# A minibinder against Bacillus protein-glutamine gamma-glutamyltransferase

The binder covers a surface where aromatic and aliphatic side chains lie among glutamates and polar amides, spread over helices, strands and loops. This surface belongs to the protein-glutamine gamma-glutamyltransferase of Bacillus thuringiensis subsp. konkukian.

Target sequence: MIVIGRSIVHPYITNEYEPFAAEKQQILSIMAGNQEIYSFRTSDELSFDLNLRVNIITSALELFQSGFQFRTFQQSFCNPQYWKRTSLGGFELLPNIPPSIAIQDIFKNGKLYGTECATAMIIIFYKALLSLYEKETFNRLFANLLLYTWDYDQDLKLITKTGGDLVPGDLVYFKNPQVNPATIEWQGENTIYLGNFFFYGHGVGVKTKEEIIYALNERRVPYAFISAFLTDTITRIDSRLMSYHASPSTPQTSIGFIPIRDDAIVATVGNTTTVY

Starting binder, 93 residues: MEEEKIYYLLESKNKIYYLIVELYGKYYSTRLRIYDKKTKKYSYISVFPYLKDPKYVVIMFLYNVKAESAEEKIELAKALAEKVKEVFKELKK

Every structure and outcome here is a computed prediction, with no laboratory measurement behind it. Each round applies mutations to the running best, which at first is the starting binder.

## The binder's central loop and its neighbours

Round 1 makes V47G+K52L in the loop between the binder's fourth strand and first helix. Val47 only grazes target Glu23 and Asn196, while Lys52 rests against target Gln65 and forms a backbone hydrogen bond with it. Should V47G+K52L be adopted, the target is predicted to be held more tightly, and the variant becomes the running best.

Leu52 keeps both interactions, and Gly47 still brushes target Glu23. Binder Phe48 moves from target Glu23 and Ile57 to Phe198, binder Pro49 settles against target Ile57 and Thr58, and binder Tyr24 loses its hydrogen bond to the target's Phe20 backbone. Glycine's flexibility may let the loop sit better, but neither mutation is tested alone.

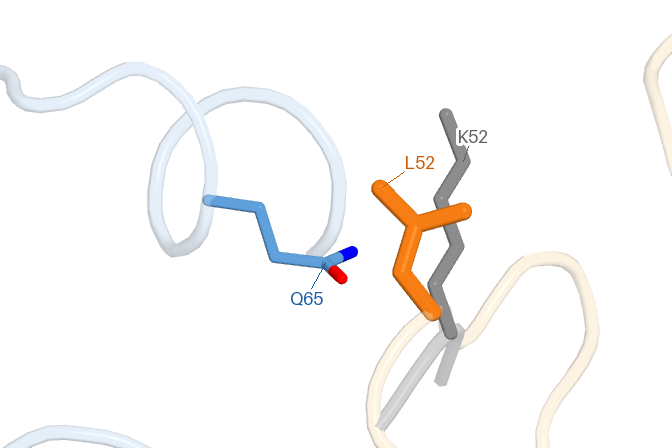
K52L beside target Gln65, with the old side chain in gray, the new one in orange and the target in blue. Throughout, dashed lines are the polar contacts of just the one model drawn; only those that persist from model to model count as bonds in the text.

Round 2 tries P49V, replacing a proline that lies against target Phe20, Ile57 and Thr58. The thing to know about P49V is that it greatly weakens the predicted interaction. The binder can no longer be placed with confidence, so its new contacts are unknown. Since valine is also small and nonpolar, proline's ring and backbone restraint are probably what matter.

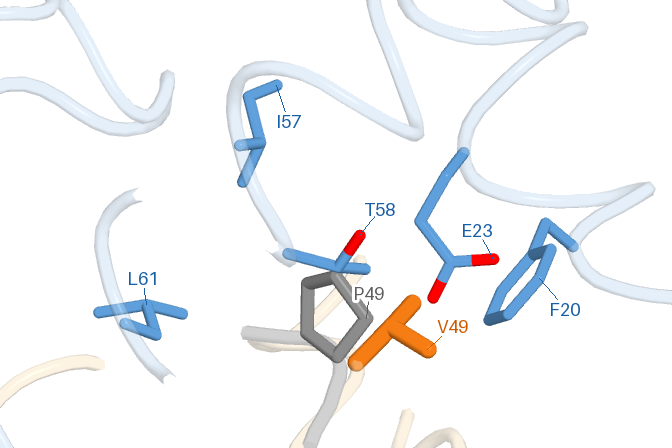
P49V among target Phe20, Glu23, Ile57, Thr58 and Leu61.

Round 3 combines Y24M+D53H. Tyr24, on the binder's second strand, covers target Pro19 and Phe20, while loop residue Asp53 hardly reaches target Gln65. The effect on modelled binding, judged against the running best, is a large reduction. No reliable arrangement of the complex emerges. Losing the aromatic ring is a plausible cause, although the histidine may contribute.

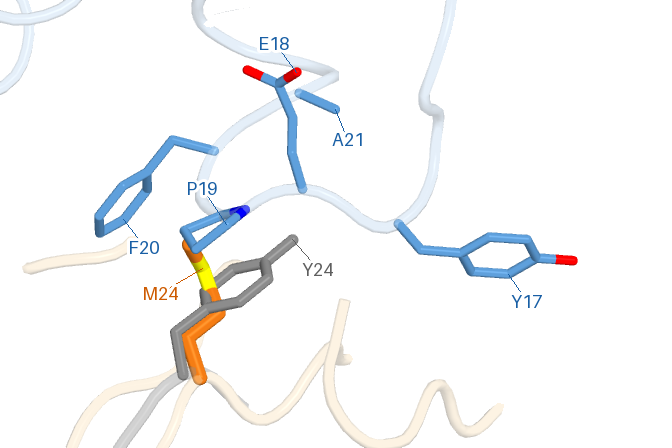
Y24M, overlaid on the earlier design's pose, with target Tyr17, Glu18, Pro19, Phe20 and Ala21.

Round 4 puts Y56R+Y63A into the binder's first helix. Tyr56 contacts target Phe64 and Val206; Tyr63 meets target Phe197, Phe198 and Thr208 and hydrogen-bonds to Glu210. For this variant, the interface is predicted to bind far worse. Its geometry is uncertain, but removing both rings likely strips cover from a largely hydrophobic patch.

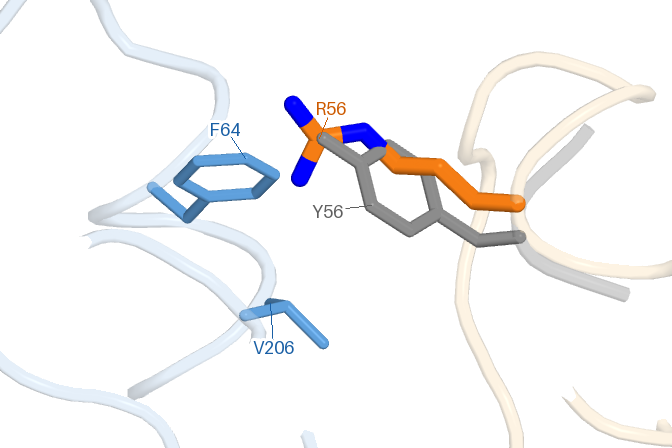
Y56R, overlaid on the earlier design's pose, with target Phe64 and Val206.

Round 5 returns to the loop, where Leu52 has packing and a backbone hydrogen bond with target Gln65, which binder Asp53 only skims. Here L52V+D53N is examined. Predicted binding is sharply diminished by it. There is no dependable pose to explain why; valine's branching near the backbone or the lost charge might disturb the loop.

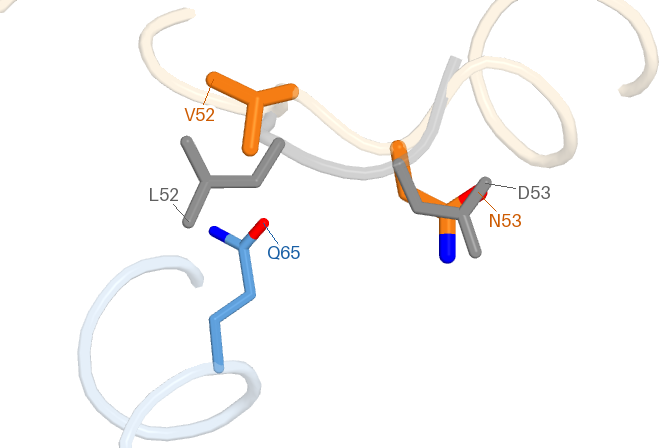
L52V+D53N beside target Gln65.

Round 6 introduces F48M, where the binder's ring nestles against target Leu61, Leu194 and Phe198. Should F48M be adopted, the target is expected to be held more weakly. Methionine reaches the same residues, so the contacts alone do not explain the loss. A rigid ring may fill this hydrophobic site better than a flexible chain.

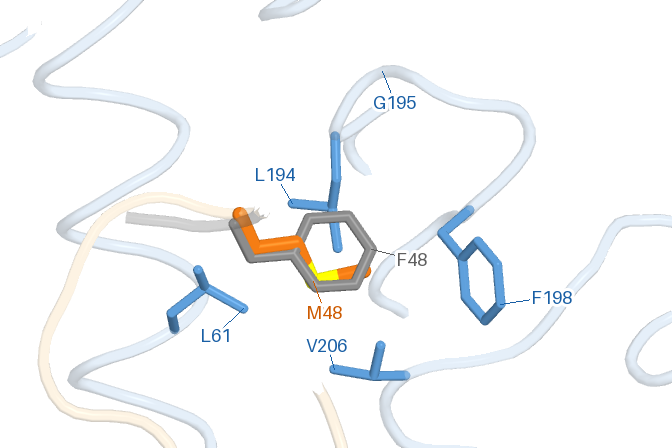
F48M with target Leu61, Leu194, Gly195, Phe198 and Val206.

Round 7 applies P49K+L52S to the proline facing target Phe20, Ile57 and Thr58 and the leucine beside target Gln65. The thing to know about this pair is that it severely weakens the computed interaction. The binder's placement is again unresolved. As with P49V, losing proline may unsettle the loop, though serine could share the blame. The round 1 design remains the running best.

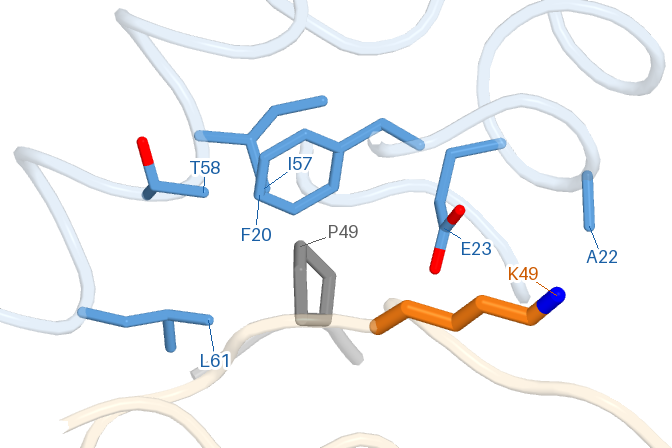
P49K among target Phe20, Ala22, Glu23, Ile57, Thr58 and Leu61.

## The binder's fourth strand and first helix

Round 8 makes S46M+Y56L. Ser46, on the fourth strand, has a backbone hydrogen bond with target Asn196, and binder Tyr56 leans on target Phe64 and Val206. The effect on predicted binding, judged against the running best, is an improvement, and both mutations are carried forward.

Met46 retains the bond and adds packing against target Ala22, Glu23 and Gln26. Leu56 keeps the tyrosine's partners, while binder Ile59 and Met60 ease away from target Phe198 and Asn196, respectively. Methionine's longer reach could account for the gain, but it is not separated from Y56L.

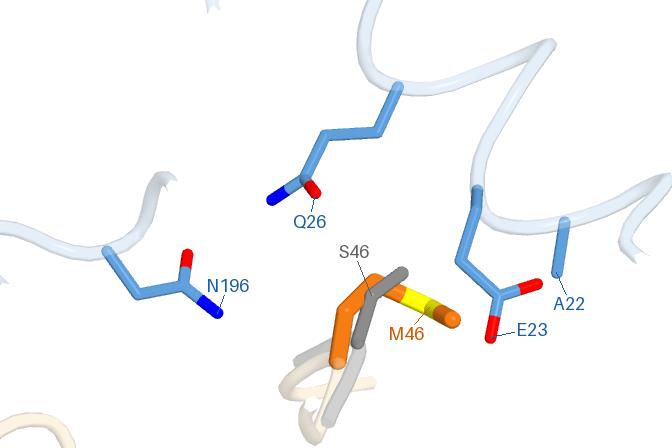
S46M with target Ala22, Glu23, Gln26 and Asn196.

Round 9 tests Y24F+M46Y. Binder Tyr24 now sits on target Pro19, and binder Met46 spans target Ala22, Glu23 and Gln26. For this variant, the modelled interface binds worse. Phe24 touches target Pro19 and Phe20, whereas Tyr46 keeps its backbone bond but loses packing with target Glu23. That loss may outweigh the added contact, though the missing hydroxyl at binder position 24 could also matter.

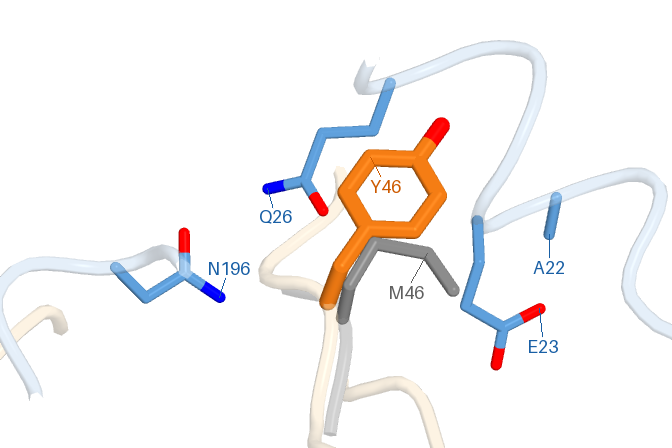
M46Y with target Ala22, Glu23, Gln26 and Asn196.

Round 10 concerns binder Ile59, a helix residue in only glancing contact with target Phe198. Here I59K is examined. Predicted binding is enhanced by it, and it joins the running best. Lys59 lies against target Phe198 and forms a salt bridge with Glu211. Lysine seems suited to this boundary, offering a hydrocarbon stem to the ring and a positive tip to the acid. Elsewhere, binder Met1 meets target Tyr17, and binder Met60 regains target Asn196.

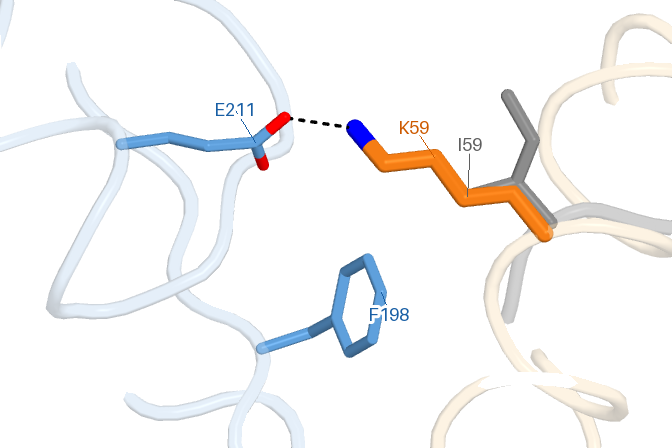
I59K with target Phe198 and Glu211.

## Around target Glu23 and Asn196

Round 11 takes M46Y alone, replacing the methionine that runs along target Ala22, Glu23 and Gln26. Should M46Y be adopted, the target is predicted to be held more weakly. Tyr46 again misses target Glu23. Loop contacts also shift, with binder Pro49 and Tyr50 leaving target Leu61 as binder Leu51 takes it up. The bulky ring probably follows the target helix less well than methionine does.

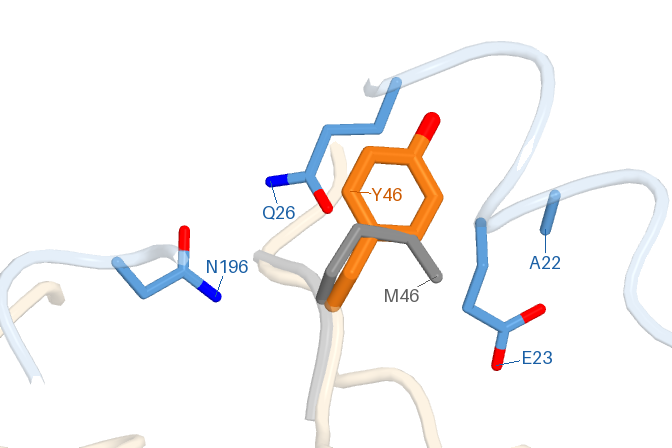
M46Y beside target Ala22, Glu23, Gln26 and Asn196.

Round 12 combines S29R+M60D. Ser29, on the binder's third strand, hydrogen-bonds to target Glu23, and binder Met60 presses against target Asn196 and Phe198. The thing to know about S29R+M60D is that it weakens the predicted interaction. This is despite a salt bridge from Arg29 to target Glu23 and a hydrogen bond from Asp60 to target Asn196. Placing a carboxylate against target Phe198 may cost more than these bonds repay, but either mutation could be responsible.

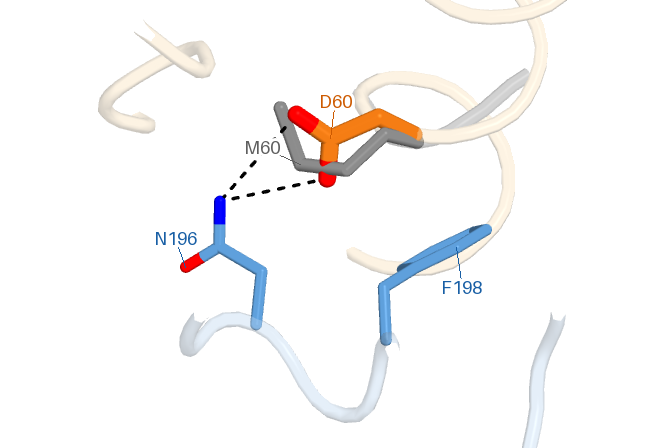
M60D with target Asn196 and Phe198.

Round 13 makes M46Y+Y63F. Binder Met46 contacts target Ala22, Glu23 and Gln26, while binder Tyr63 covers target Phe197, Phe198 and Thr208 and bonds to Glu210. The effect on computed binding, judged against the running best, is a reduction. Phe63 preserves the packing but cannot make the hydrogen bond, and Tyr46 loses target Glu23. Because M46Y is unfavourable alone, the cost of Y63F, if any, stays open.

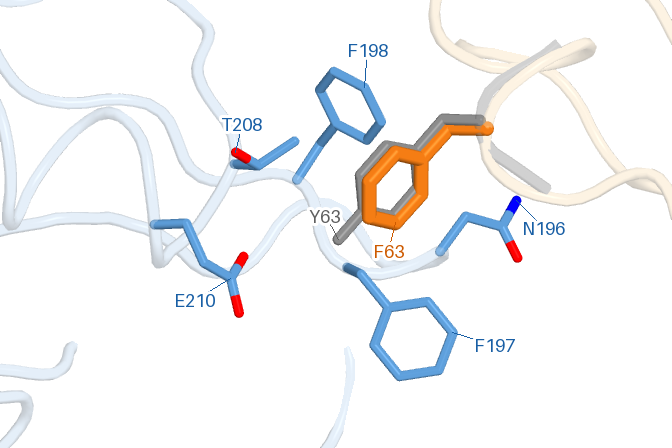
Y63F with target Asn196, Phe197, Phe198, Thr208 and Glu210.

Round 14 tries M46E at the same methionine facing target Ala22, Glu23 and Gln26. For the M46E variant, the interface is expected to bind worse. Glu46 keeps the backbone bond and the packing with target Ala22 and Gln26, but gives up Glu23, perhaps because the acids repel each other.

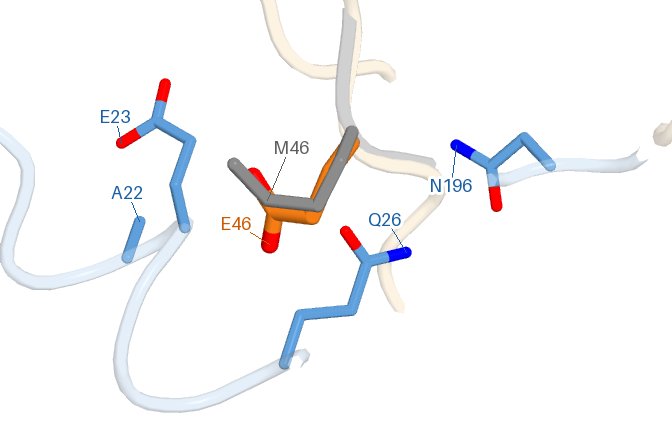
M46E with target Ala22, Glu23, Gln26 and Asn196.

## The whole interface

The overall best is the round 10 design, carrying S46M+V47G+K52L+Y56L+I59K. It is predicted to bind far better than the starting binder, with a confidently modelled interface.

Final sequence: MEEEKIYYLLESKNKIYYLIVELYGKYYSTRLRIYDKKTKKYSYIMGFPYLLDPKLVVKMFLYNVKAESAEEKIELAKALAEKVKEVFKELKK

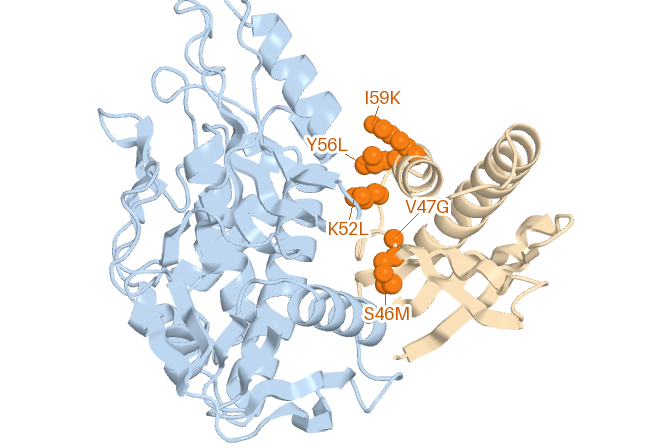
The final complex, with the target in pale blue, the binder in pale orange and side chains that differ from the start as orange spheres.

The predictions favour a binder loop with aromatic Phe48 against target Leu61, Leu194 and Phe198, and Pro49 against target Phe20, Ile57 and Thr58, accompanied by binder Gly47 and Leu52. At binder position 46 they favour flexible, uncharged methionine, the only residue tried there that packs against target Glu23.

On the binder's helix, the preferred set is nonpolar Leu56 and Met60, positive Lys59 near target Glu211, and aromatic Tyr63 over target Phe197 and Phe198. Binder Tyr24 covers target Pro19 and Phe20. Support for binder positions 24, 47, 52, 56, 60 and 63 comes only from paired mutations.

The predictions argue against replacing binder Pro49, exchanging Phe48 for methionine, or putting tyrosine or glutamate at 46, and more tentatively against an acid at 60. A new salt bridge does not ensure better predicted binding: the favoured charge reaches a target acid while its stem also covers hydrophobic surface.